Q: The target is large ribosomal subunit protein uL10 from the Patescibacteria group: MKTKPNQKKQDTVKDLSDKFARAKAFFLTDYKGLTHKELEDLRRKLKKVEADYVVVKNTLLKKGMEEKDKTLEPLYEHLKQSTAMLFAFGDEIEAVKILADFAKNATMPKVKAGFFSGSIASEADFKKLASLPSRNILLTTLLNRLNSPIQGFHYALSWNLQQFVTVLENVKNKKAN

The starting minibinder is: QSEDDEAEFLEALAELLQELEEGGFFDPITMRYIFALFKDEMKKRLSPETFKKVERAFEELAQ

A: Every structure and every effect on binding here is a computed prediction, not a measurement.

Q: In the first trial, is any binding penalty predicted from p.Glu8Arg?

A: None; it is a predicted bonus, and this design becomes the incumbent. In the binder's first helix, both Glu8 and Arg8 only graze target Leu146, while binder Glu21 loses its hydrogen bond and packing with target Ser158. These contacts do not explain the gain.

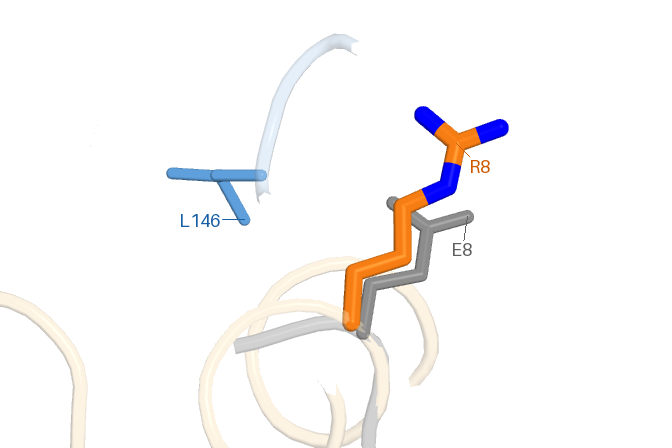
The p.Glu8Arg site beside target Leu146, with the old side chain gray, the new one orange and target residues blue. Here and below, any dashes link polar atoms that lie close in one sampled model; some don't hold up in repeat predictions, and the text doesn't count them.

Q: Does predicted binding rise after p.Glu41Asp?

A: No, it falls, so the incumbent stays. Glu41, in the binder's second helix, brushes target Leu143, and Asp41 brushes Leu139 instead. The charge is kept on a shorter side chain, but such faint contacts offer no clear reason for the decline.

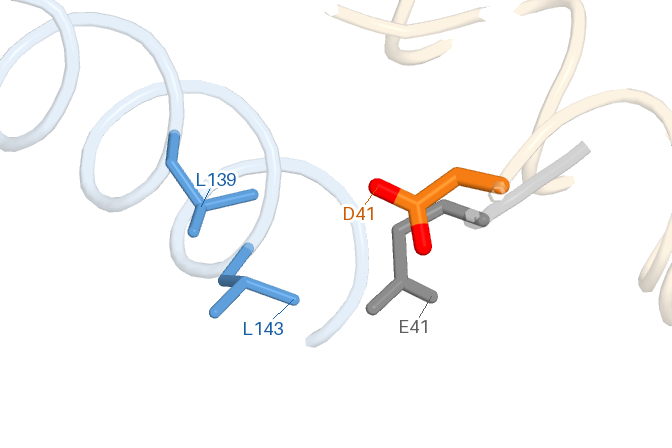
The p.Glu41Asp site with target Leu139 and Leu143.

Q: Does the variant with p.Phe9Met, p.Phe25Leu and p.Asp27Thr outperform the incumbent in modelled binding?

A: It does, and all three mutations join Arg8 in the new incumbent. Met9, in the first helix, keeps the phenylalanine's contacts with target Leu142 and Leu146. In the loop after that helix, Leu25 still rests on target Ser131 and Leu132 but lets go of Lys128, and Thr27 packs against that lysine where Asp27 forms a salt bridge.

Elsewhere, binder Ala14, Arg32 and Ile34 gain packing against target Val167, Ser119 and Leu138, respectively, while binder Ile29 leaves target Ala121. The overall fit may be better, but no single mutation can take the credit.

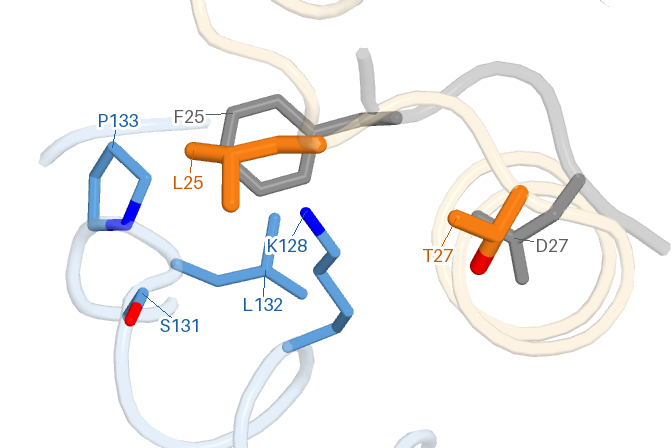
The p.Phe25Leu and p.Asp27Thr sites with target Lys128, Ser131, Leu132 and Pro133.

Q: What would you anticipate from p.Glu11Arg, p.Glu15Gly and p.Thr30Val together?

A: Essentially no change in predicted binding, so none is kept. In the first helix, Arg11 reaches target Trp159 where Glu11 has no steady partner, while Gly15 gives up the glutamate's salt bridge to target Arg145. In the second helix, Val30 sits against target Leu132 just as the similarly shaped threonine does. The effects could be small or could cancel.

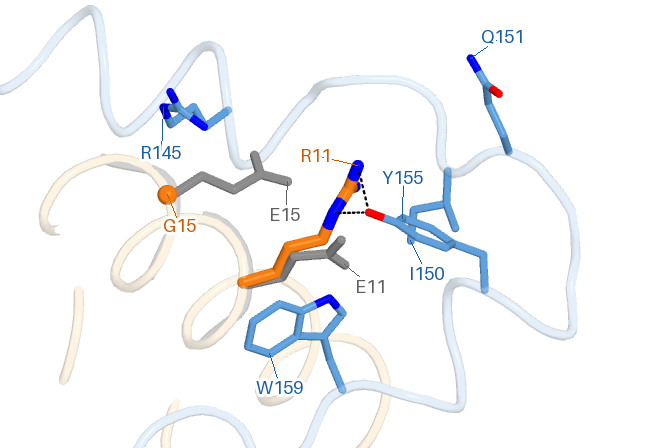
The p.Glu11Arg and p.Glu15Gly sites with target Arg145, Ile150, Gln151, Tyr155 and Trp159.

Q: Is p.Asp4Thr something I'd regret ordering, binding-wise?

A: Not really; predicted binding is about the same, and the incumbent stands. Near the start of the binder's first helix, neither Asp4 nor Thr4 holds a steady target contact, which probably explains the indifference. Small shifts elsewhere, including binder Arg32 leaving target Ser119, bring no net change.

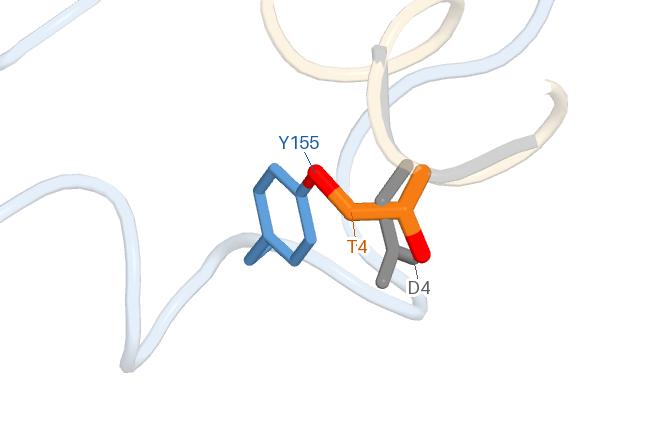
The p.Asp4Thr site with target Tyr155.

Q: Is the p.Leu25Asn variant predicted to be the better binder?

A: No, it is predicted worse, and Leu25 stays. Asn25 keeps the loop's contacts with target Ser131 and Leu132 and even adds a hydrogen bond to Ser131. That bond may not repay the cost of stripping water from an amide and placing it against a leucine.

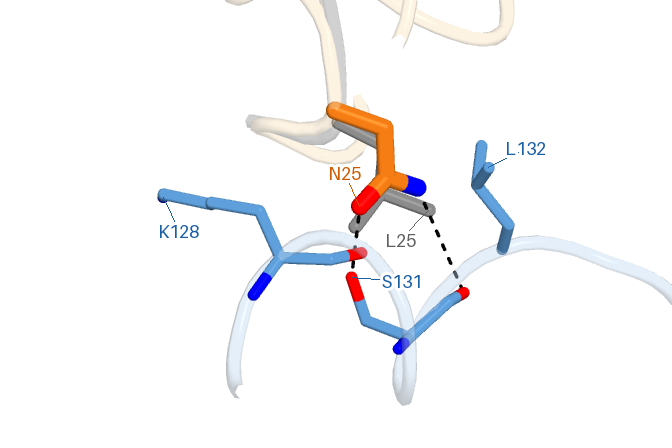
The p.Leu25Asn site with target Lys128, Ser131 and Leu132.

Q: Any binding penalty from p.Tyr33His?

A: Yes, a predicted penalty, so it is dropped. From the binder's second helix, Tyr33 lies against target Glu92, Ile93, Phe116 and Leu132. His33 retains all but Glu92, and binder Leu10 and Ala14 lose their contacts with target Phe164 and Val167, respectively. The smaller, more polar ring probably fills this largely hydrophobic site less well.

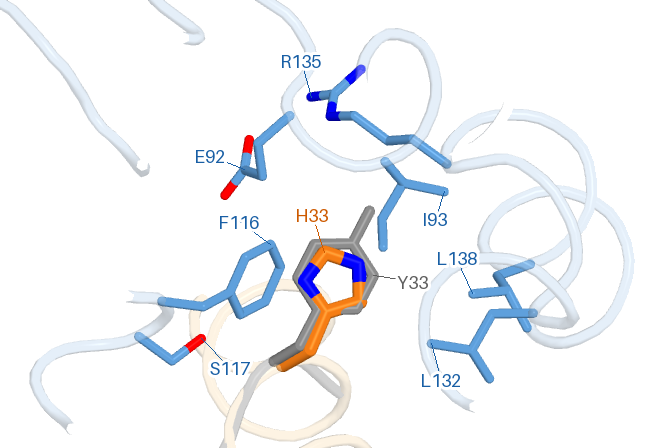
The p.Tyr33His site with target Glu92, Ile93, Phe116, Ser117, Leu132, Arg135 and Leu138.

Q: Determine whether binding rises after p.Arg8Lys, p.Leu25Phe and p.Ile34Lys.

A: No, it is predicted to fall sharply, and the incumbent is retained. In the incumbent, binder Arg8 hydrogen-bonds to the backbone of target Leu146 and leans on Ile150, whereas Lys8 merely skims Leu146. In the second helix, Lys34 loses the isoleucine's hydrophobic contact with target Leu138. Phe25 actually touches more than leucine does, adding target Lys128 and Pro133. The losses at binder positions 8 and 34 are plausible causes, though neither is tested alone.

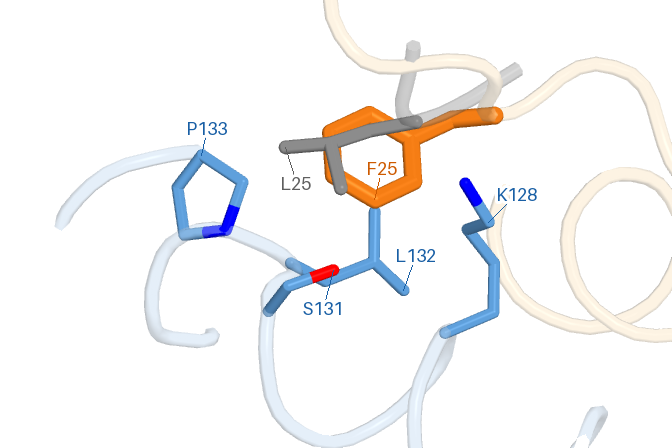
The p.Leu25Phe site with target Lys128, Ser131, Leu132 and Pro133.

Q: Would you say the variant with p.Leu20Ile, p.Leu25Val and p.Glu60Leu is predicted to outperform the incumbent?

A: No, it underperforms and is set aside. Binder position 20, in the first helix, stays at the fringe, still grazing target Leu132 and trading Pro133 for Leu138. Val25 keeps target Ser131 and Leu132 and adds Lys128. In the third helix, Leu60 hardly reaches target Lys172, much like Glu60. These contacts leave the decline unexplained.

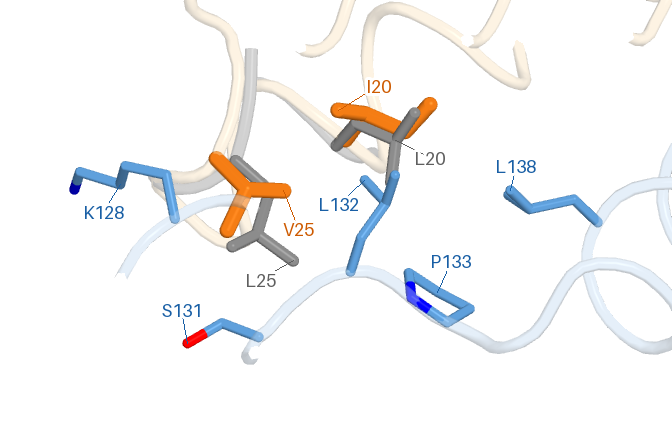
The p.Leu25Val and p.Leu20Ile sites with target Lys128, Ser131, Leu132, Pro133 and Leu138.

Q: If you tried p.Glu6Met, p.Glu21Val and p.Val54Ile, what outcome would you expect?

A: A decline in predicted binding, so the incumbent stays. In the first helix, position 6 has no steady target contact either way, and Val21 meets target Val171 as Glu21 does. In the third helix, Val54 packs against target Phe164, but Ile54 only brushes it and Leu161. Binder Met9 also loses target Leu142. The larger isoleucine may disturb the fit, although the other mutations could share the blame.

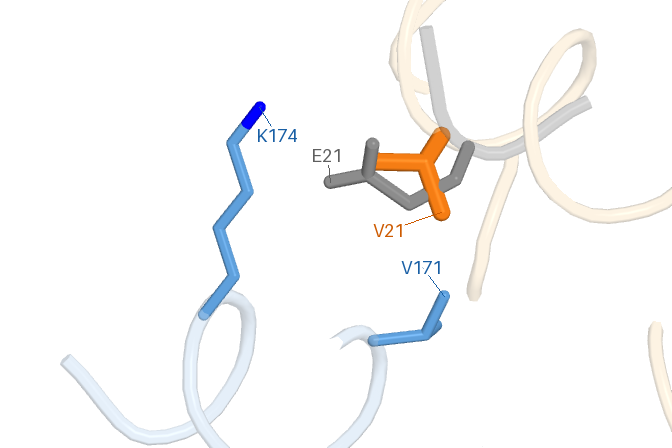
The p.Glu21Val site with target Val171 and Lys174.

Q: Would I regret ordering p.Leu16Pro with p.Arg32Lys and p.Leu37Arg?

A: Probably; predicted binding gets far worse, and they are discarded. The variant cannot be placed reliably on the target, so only the old contacts are informative. Binder Leu16 lightly touches target Leu138, Thr141, Leu142 and Arg145. In the second helix, Arg32 rests on target Ser119, and Leu37 on Arg135, Leu138 and Leu139. Proline could disrupt the first helix, and Arg37 would bring positive charge next to an arginine and a hydrophobic patch, but both explanations are inferences.

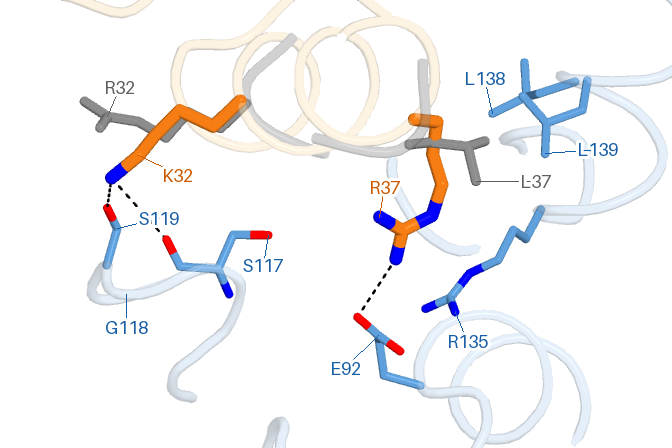
The p.Leu37Arg and p.Arg32Lys sites with target Glu92, Ser117, Gly118, Ser119, Arg135, Leu138 and Leu139.

Q: Do p.Glu15Leu, p.Leu16Tyr and p.Phe38Trp make a better predicted binder?

A: No, a comparable one, which does not replace the incumbent. Leu15 forfeits the salt bridge to target Arg145, while Tyr16 turns the leucine's light touches into fuller packing against target Leu138, Thr141, Leu142 and Arg145. In the second helix, Phe38 lies on target Leu138, Leu139 and Leu142; Trp38 keeps the Leu142 packing and hydrogen-bonds to the backbone of Leu138. The larger rings seem to be accommodated, with no net benefit in this combination.

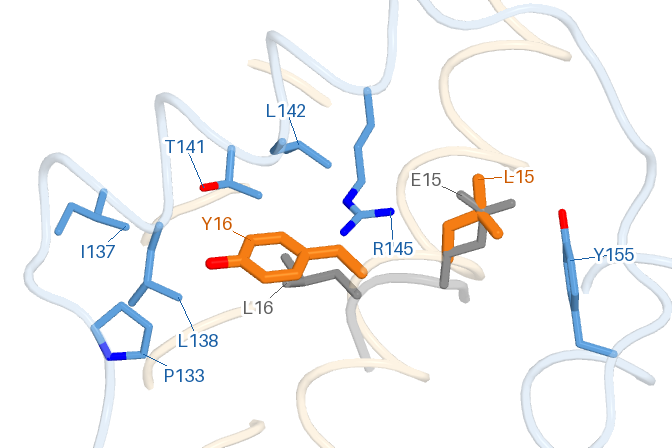
The p.Leu16Tyr and p.Glu15Leu sites with target Pro133, Ile137, Leu138, Thr141, Leu142, Arg145 and Tyr155.

Q: Does p.Leu13Met carry a binding penalty?

A: Yes, the prediction is a penalty, and Leu13 stays. From the binder's first helix, leucine bridges target Leu142 and Phe164, whereas methionine holds only Phe164. Both are hydrophobic, so shape probably matters: the branched side chain appears better suited to touching both sides.

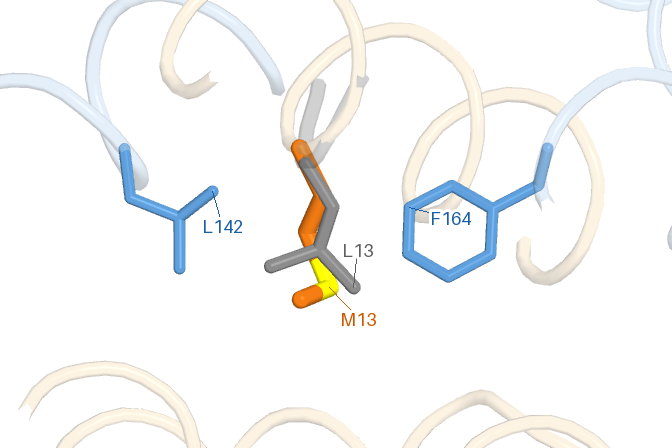
The p.Leu13Met site with target Leu142 and Phe164.

Q: Does predicted binding rise after p.Glu15Gly on its own?

A: No, it stays flat, and the incumbent is unchanged. Binder Glu15 packs against target Arg145 and forms a salt bridge with it, while Gly15 scarcely touches it. That bridge appears dispensable, consistent with the earlier combinations that remove it. One possible reason is that binder Glu19 also pairs with Arg145.

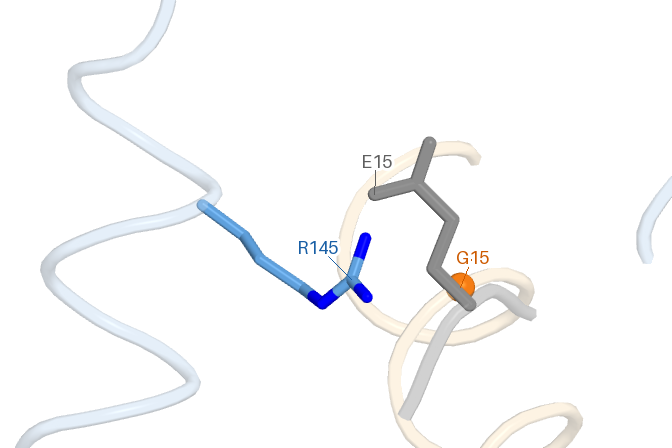
The p.Glu15Gly site with target Arg145.

Q: Is it fair to say that p.Met9Lys, p.Glu19Pro and p.Leu37Ser together outperform the incumbent?

A: No, the variant is predicted to underperform and is not kept. Lys9 retains target Leu146 but loses Leu142. Pro19 removes a salt bridge to target Arg145 and may distort the first helix. Ser37 hydrogen-bonds to target Arg135 but gives up the leucine's packing with Leu138 and Leu139. The binder also shifts on the target, rearranging other contacts. Lost hydrophobic coverage is a reasonable suspect, but the effects cannot be separated.

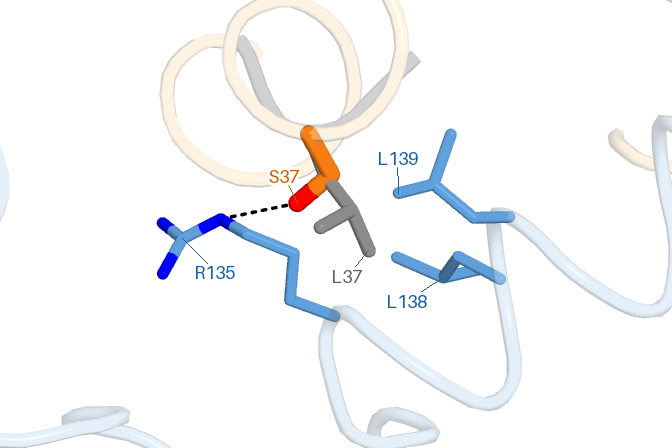
The p.Leu37Ser site with target Arg135, Leu138 and Leu139.

Q: What would you anticipate from p.Asp4Ser, p.Ala12Ser and p.Phe38His?

A: A steep decline in predicted binding, so the incumbent stays. Binder position 4 still has no steady partner. Ser12, in the first helix, keeps target Leu146 but loses the alanine's contact with Arg145. His38 keeps target Leu139 and Leu142 but loses Leu138, and binder Tyr33 slips away from target Glu92. Putting polar groups against the target's leucines at binder positions 12 and 38 may be costly, though neither is isolated.

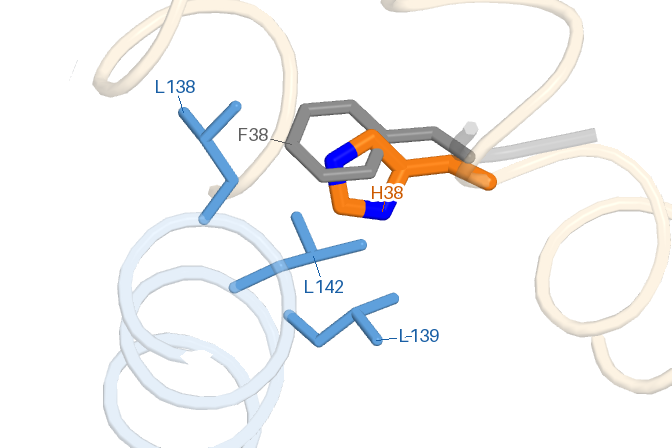
The p.Phe38His site with target Leu138, Leu139 and Leu142.

Q: Which design is best overall?

A: The incumbent from the third trial, carrying p.Glu8Arg, p.Phe9Met, p.Phe25Leu and p.Asp27Thr. It is predicted to bind far better than the start, with a confidently modelled interface.

Its sequence is: QSEDDEARMLEALAELLQELEEGGLFTPITMRYIFALFKDEMKKRLSPETFKKVERAFEELAQ

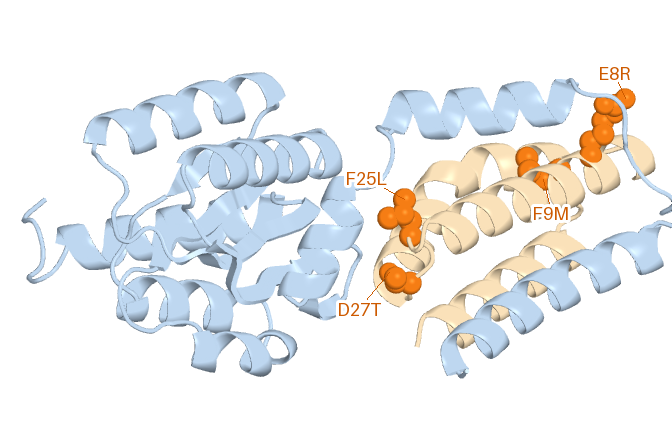
The whole final complex, with the target pale blue, the binder pale orange and side chains that differ from the start as orange spheres.

Q: What does this target want from a binder?

A: The predictions favor well-fitted hydrophobic coverage. Binder Met9, Ala12, Leu13, Ile34, Leu37 and Phe38 cover target Leu138, Leu139, Leu142 and Leu146. Binder Leu10, Leu13, Ala14, Leu17, Val54 and Phe58 surround target Phe164, while Leu25, Ile29, Thr30 and Tyr33 cover the region around target Phe116 and Leu132.

The clearest preferences come from single mutations in the binder: arginine over glutamate at 8, leucine over methionine at 13, leucine over asparagine at 25, tyrosine over histidine at 33, and glutamate over aspartate at 41. Positions 4 and 15 tolerate the changes tried.

With less certainty, because the evidence comes from combinations, the predictions argue against prolines within the first helix and against polar or charged replacements at binder positions 9, 12, 34, 37 and 38. They favor preserving nonpolar packing over trading it for an extra hydrogen bond.